# Designing a nanobody against a phosphotransferase system EIIB domain

The target was a phosphotransferase system EIIB component type 2/3 domain-containing protein from Erysipelotrichaceae.

Target sequence: MKKIILLCIHGMSAHLIAQKLQEALPETEIISMGIEQLAINDEISQILLAPQIRYCENELKNTYPNILIQVISMDNYASMDVMGIIEECKI

Starting nanobody, numbered sequentially along the chain: QVQLQESGGGLVQAGGSLRLSCVASGRSVSTDVMVWFRQAPGKERKFVAAIGNGETSYAESVKGRFTISRDNAKNTVHLQMNSLKPEDTAVYYCHSSNLATLEFYWGKGTQVTVSS

Structure prediction before any mutation:
Amino acid sequence: MKKIILLCIHGMSAHLIAQKLQEALPETEIISMGIEQLAINDEISQILLAPQIRYCENELKNTYPNILIQVISMDNYASMDVMGIIEECKI
Amino acid sequence: QVQLQESGGGLVQAGGSLRLSCVASGRSVSTDVMVWFRQAPGKERKFVAAIGNGETSYAESVKGRFTISRDNAKNTVHLQMNSLKPEDTAVYYCHSSNLATLEFYWGKGTQVTVSS
């Protein structure tokens, strides 16, 4: 089973986006968490970054080179455009 | 076990400048992502600027006015704040993130007040 982390600082919008992504991707486990609760295991294939934490992008790529790190655009995040997120983050 | 101590805040007129410093103790933060956040009264903490492994990032509202820098020999991060505006008024917090060890620390904050 494919596992994807939606990483954010915190807030209800990240939780709601994770729920909508999960509904659109029933064969994939979508896990939302705050940056300070980040937990990585071998099952994690991708991390989606909320735009508010894009400052972590390069260091996460350096630290976890085998995990696909993608930043969600502000437009798709703010509008909760699940299909746009799937396309832009190549899920 | 990292402690972060901010300094350099104060009262300044609009158009003025301030330089904030954040000194880390307990271990080297040279491999950390060092971040400045700010929190205006009644609002959530907002990202201001970050410096990682030689790379910097800025909130759109501060680009061209603020500069983040680090001095690893002194275990210190700075935020040079120029052309200050009343909307820059906030408590400024230093934050360290070590993404390899997943350790995160906050400073106690320093008040910046910009009068018109």

All structures and binding effects described here were computed rather than measured.

## CDR3 and CDR2 side chains

The first candidate made the change F104->N in the nanobody's CDR3, where phenylalanine rested against the target's I35 and E36. My read of the prediction was a large loss in affinity. The complex could not be modelled with confidence, so there were no new contacts to interpret. Trading a broad nonpolar ring for a small amide may have removed important support. The starting design stayed as the reference, the best so far.

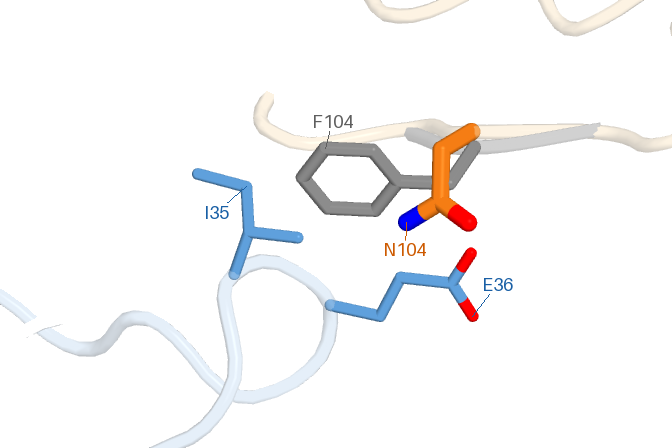
F104->N near target I35 and E36, with the variant laid onto the earlier design's pose, the old side chain in gray, the new one in orange and target residues in blue. Here and below, any dashes link polar atoms that lie close in one sampled model; only those that persist from model to model count as bonds in the text.

Next came S57->Y in CDR2, replacing a serine that touched the target's Y55. Relative to the reference, this candidate was predicted to bind better. Tyrosine kept that contact and added a hydrogen bond to target N58, probably because it combines a packing surface with a far-reaching hydroxyl. Elsewhere, the nanobody's F37 lost contact with Y55, its E55 stopped packing against N58, and its H95 lost a hydrogen bond to target E36. Even so, Y57 became part of the reference.

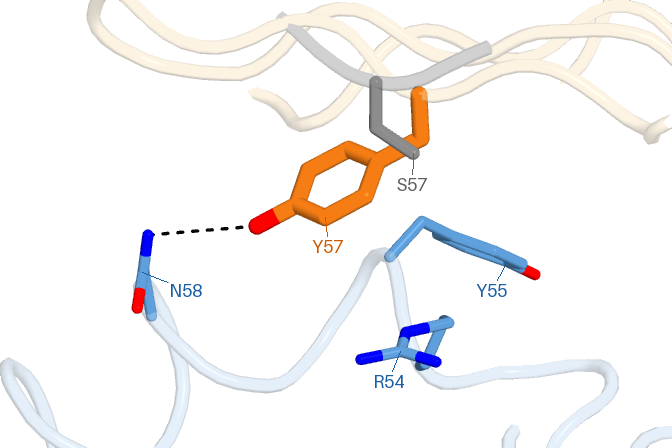
S57->Y with target R54, Y55 and N58.

L99->F changed a CDR3 leucine that lay against the target's C56, E59 and L60. The predicted effect on binding was favorable. Phenylalanine held those contacts, reached target I35 and L38 as well, and made a backbone hydrogen bond with target Y64. The larger ring seemed to fill this mostly nonpolar patch more completely, and F99 was carried forward.

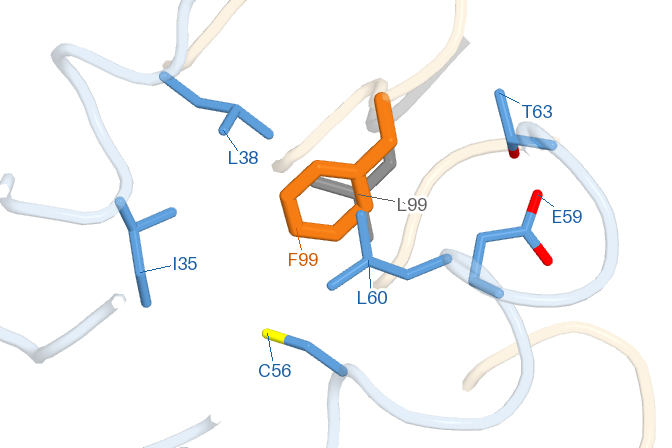
L99->F with target I35, L38, C56, E59, L60 and T63.

## CDR3 and the surface around target E36 and L38

F104->N was then tried on the updated reference, where F104 packed only against the target's E36. Following this change, the target was expected to be bound less well. Asparagine still touched E36, but presumably covered less of it than the ring had. The reference kept F104.

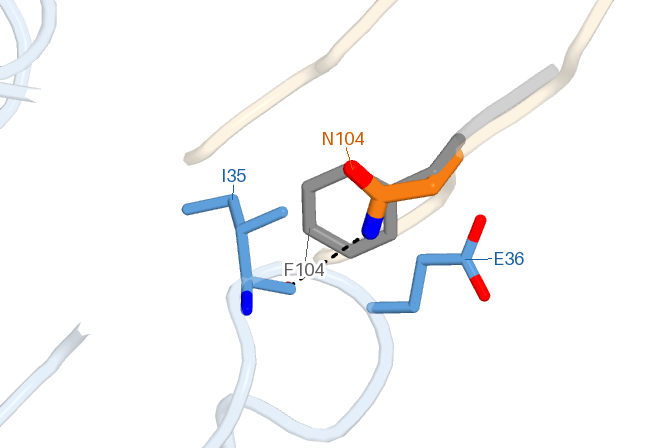
F104->N with target I35 and E36.

L102->F enlarged a CDR3 side chain that leaned on the target's L38. What this did to predicted binding was weaken it sharply. The ring retained L38 and also reached target I40, so the contacts alone did not explain the loss. Its shape may have suited the site poorly, and L102 stayed.

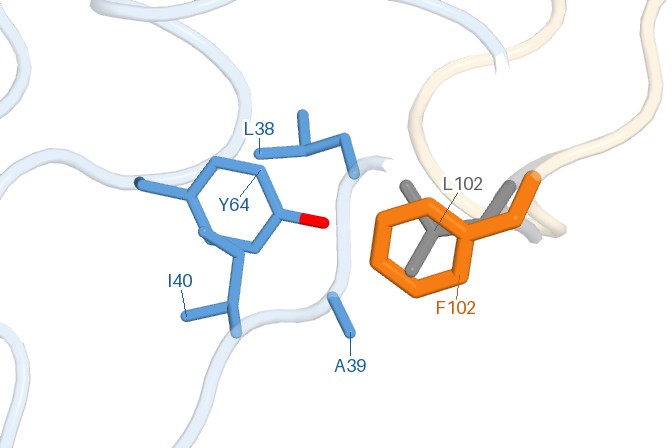
L102->F with target L38, A39, I40 and Y64.

F99->M put a flexible chain in place of the ring that spanned target I35, L38, C56, E59 and L60 and had a backbone hydrogen bond with Y64. Computationally, this candidate bound far less well than the reference. Methionine lost both the L38 contact and the hydrogen bond. A slender side chain probably could not fill the patch as a flat ring did, and the change was dropped.

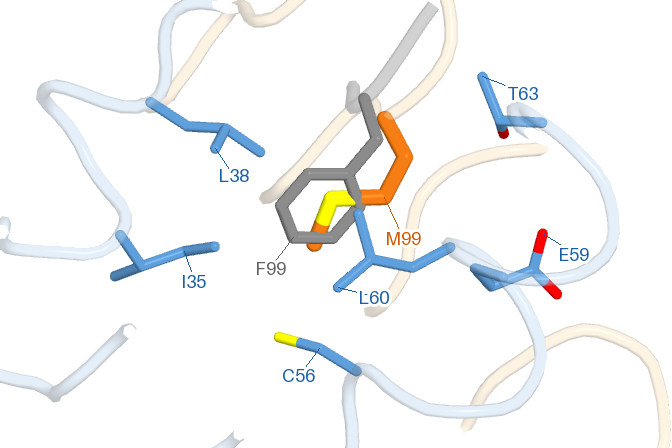
F99->M with target I35, L38, C56, E59, L60 and T63.

F104->I swapped the ring beside target E36 for a branched, nonpolar side chain. I read the modelled result as a steep fall in affinity. Isoleucine still packed against E36, so the contacts offered little explanation. Hydrophobicity alone was apparently not enough here, and F104 remained.

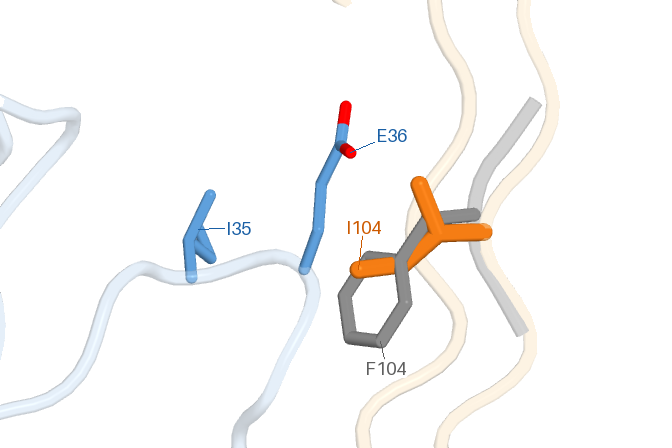
F104->I with target I35 and E36.

L102->I moved the branch point of the side chain resting on target L38 without changing its size. Compared with the reference, the candidate was predicted to bind worse. Isoleucine only grazed target L38 and Y64, and the nanobody's F99 also lost its contact with L38. This suggested that leucine's shape helped the two CDR3 residues settle around L38 together, and it was retained.

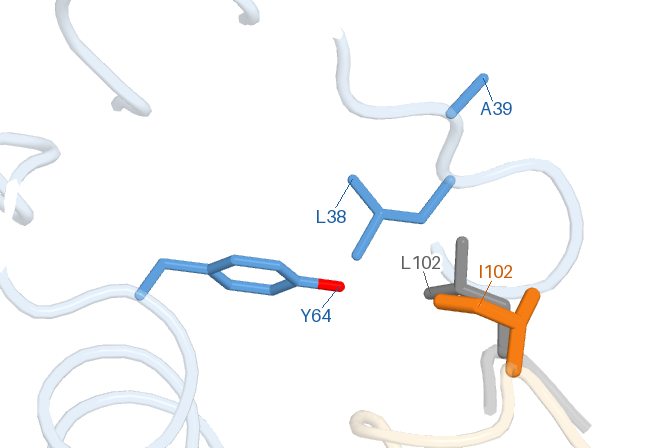
L102->I with target L38, A39 and Y64.

## The target helix from R54 to T63 and its neighbors

Y57->K replaced the CDR2 tyrosine that packed against target Y55 and hydrogen-bonded to N58. The computed effect on binding was strongly detrimental. Lysine made only glancing contact with either residue. It lacked the ring's packing surface, and its positive charge may have been unwelcome near the target's R54. Y57 stayed.

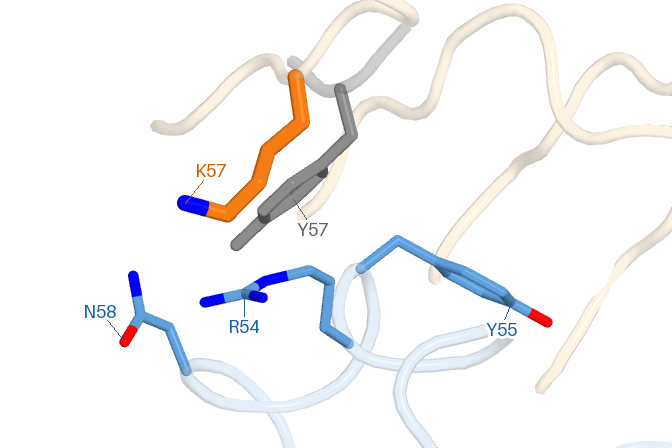
Y57->K with target R54, Y55 and N58.

F99->W set a bigger ring where phenylalanine met target I35, L38, C56, E59 and L60 and bonded through the backbone with Y64. After this change, the target was predicted to be held much more weakly. Tryptophan packed against the same residues, but the hydrogen bond disappeared. Its bulk may have nudged the loop out of position, and the reference kept F99.

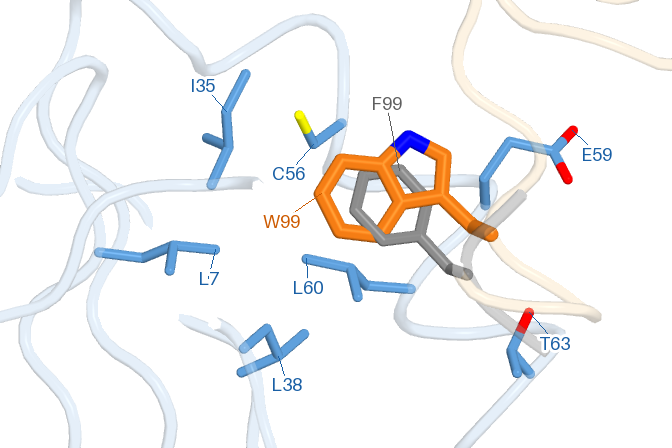
F99->W with target L7, I35, L38, C56, E59, L60 and T63.

Y57->D introduced a negative charge in place of the tyrosine contacting target Y55 and N58. In the model, this weakened binding. Aspartate formed a salt bridge with target R54 but gave up both of tyrosine's interactions. The charge pairing may explain why the loss was milder than with lysine, yet it did not appear to make up for the ring. The change was not kept.

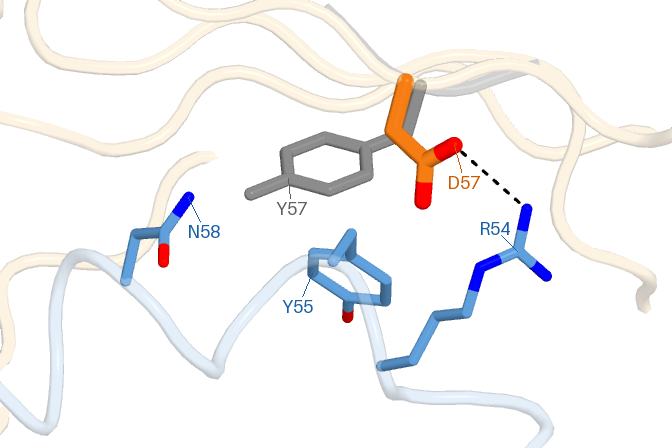
Y57->D with target R54, Y55 and N58.

A50->L enlarged a CDR2 alanine whose methyl group sat against the target's Y55. By computation, the nanobody carrying it compared very unfavorably with the reference. No reliable binding arrangement emerged. Several nanobody side chains already surrounded Y55, so there may have been no room for leucine. A50 was retained.

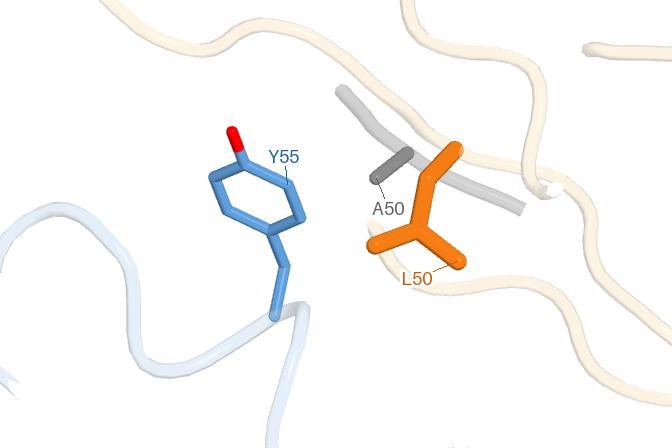
A50->L with target Y55.

## CDR loops around target I35, Y55 and E59

F104->L tested leucine at the CDR3 position touching target E36. My reading of the prediction was a major drop in affinity. Leucine contacted target I35 as well as E36, so missing contacts could not account for it. Together with the asparagine and isoleucine results, this pointed to a need for the ring itself, perhaps to support the loop's shape. F104 stayed.

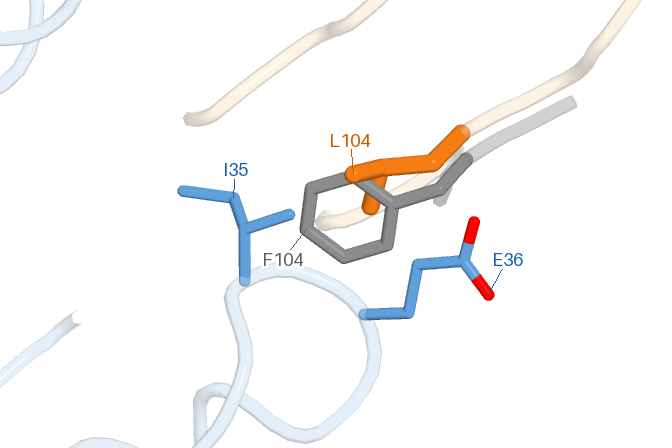
F104->L with target I35 and E36.

V33->L lengthened a CDR1 side chain that packed against the target's Y55 and E59. Relative to the reference, it was expected to bind better. Leucine kept both contacts and extended to target C56. The nanobody's N53 also gained a backbone hydrogen bond with E59, and its F99 now touched target T63. The extra carbon probably filled a gap and seated the neighboring loops more closely on the helix. L33 joined the reference.

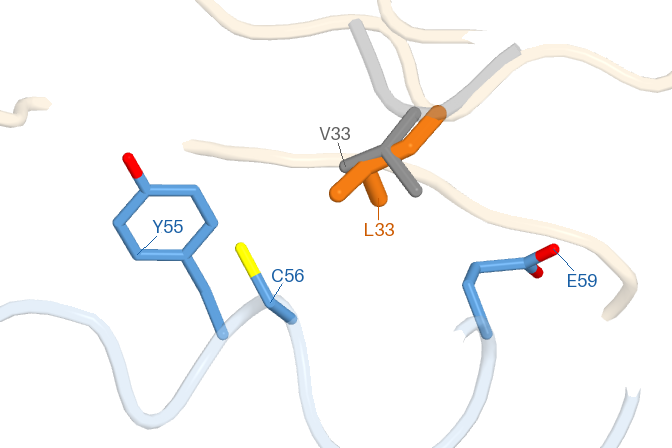
V33->L with target Y55, C56 and E59.

A50->W placed the largest side chain where alanine met target Y55. Its predicted effect on binding was severely unfavorable. As with leucine, the model gave no trustworthy placement of the nanobody. Crowding was again a plausible cause, and A50 remained.

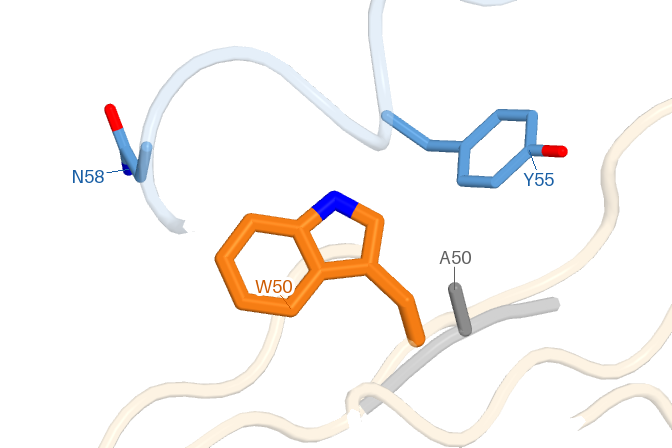
A50->W with target Y55 and N58.

F99->L restored the original leucine in place of a ring that now touched target I35, L38, C56, E59, L60 and T63, with a backbone hydrogen bond to Y64. With this change, the target was expected to be bound far more weakly. Leucine kept the hydrogen bond but packed only against E59 and L60, while the nanobody's F37 regained contact with target Y55. The hydrogen bond seemed insufficient without the ring's broad coverage, so F99 stayed.

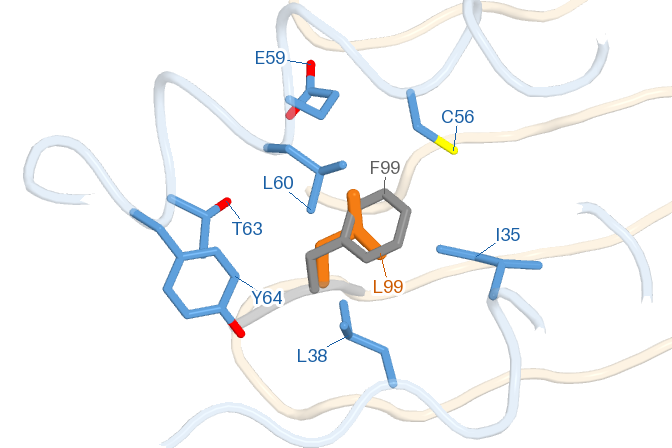
F99->L with target I35, L38, C56, E59, L60, T63 and Y64.

## The resulting interface

The best design carried V33->L, S57->Y and L99->F. It was predicted to bind far better than the starting nanobody, and its interface was modelled with confidence.

Final sequence: QVQLQESGGGLVQAGGSLRLSCVASGRSVSTDLMVWFRQAPGKERKFVAAIGNGETYYAESVKGRFTISRDNAKNTVHLQMNSLKPEDTAVYYCHSSNFATLEFYWGKGTQVTVSS

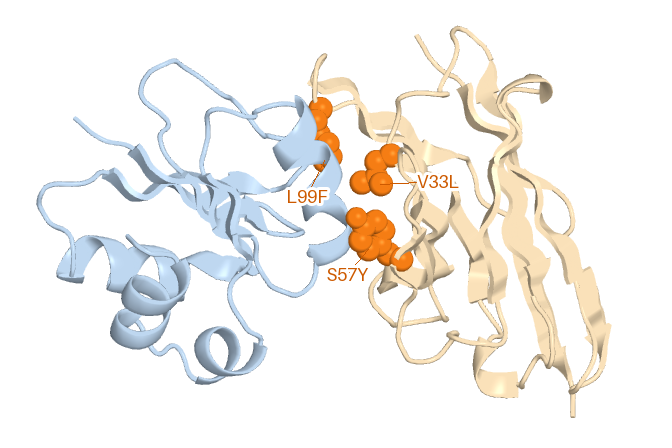
The whole final complex, with the target in pale blue, the nanobody in pale orange and side chains that differ from the start as orange spheres.

The predictions favor a close fit around the target's Y55, supplied by nanobody L33, V35, F47, A50 and Y57. They prefer leucine to valine at 33, where it reaches target C56, and a small residue at 50. At 57 they favor tyrosine, which can both pack against Y55 and hydrogen-bond to target N58.

In CDR3, they favor phenylalanine at 99 to span the patch from target I35 and L38 to the helix, leucine at 102 against L38, and phenylalanine at 104 against I35 and E36. Hydrogen bonds from nanobody N53 to target E59, E55 to N58, and H95 and W106 to E36 complete the modelled interface, though those nanobody positions were never varied.

The predictions argue against bulk at 50, lysine or aspartate at 57, a smaller or larger replacement for F99, isoleucine or phenylalanine at 102, and loss of the ring at 104. Reaching an extra target residue or adding a salt bridge was no guarantee of better predicted binding. This surface appears to reward side chains whose shape matches the space available.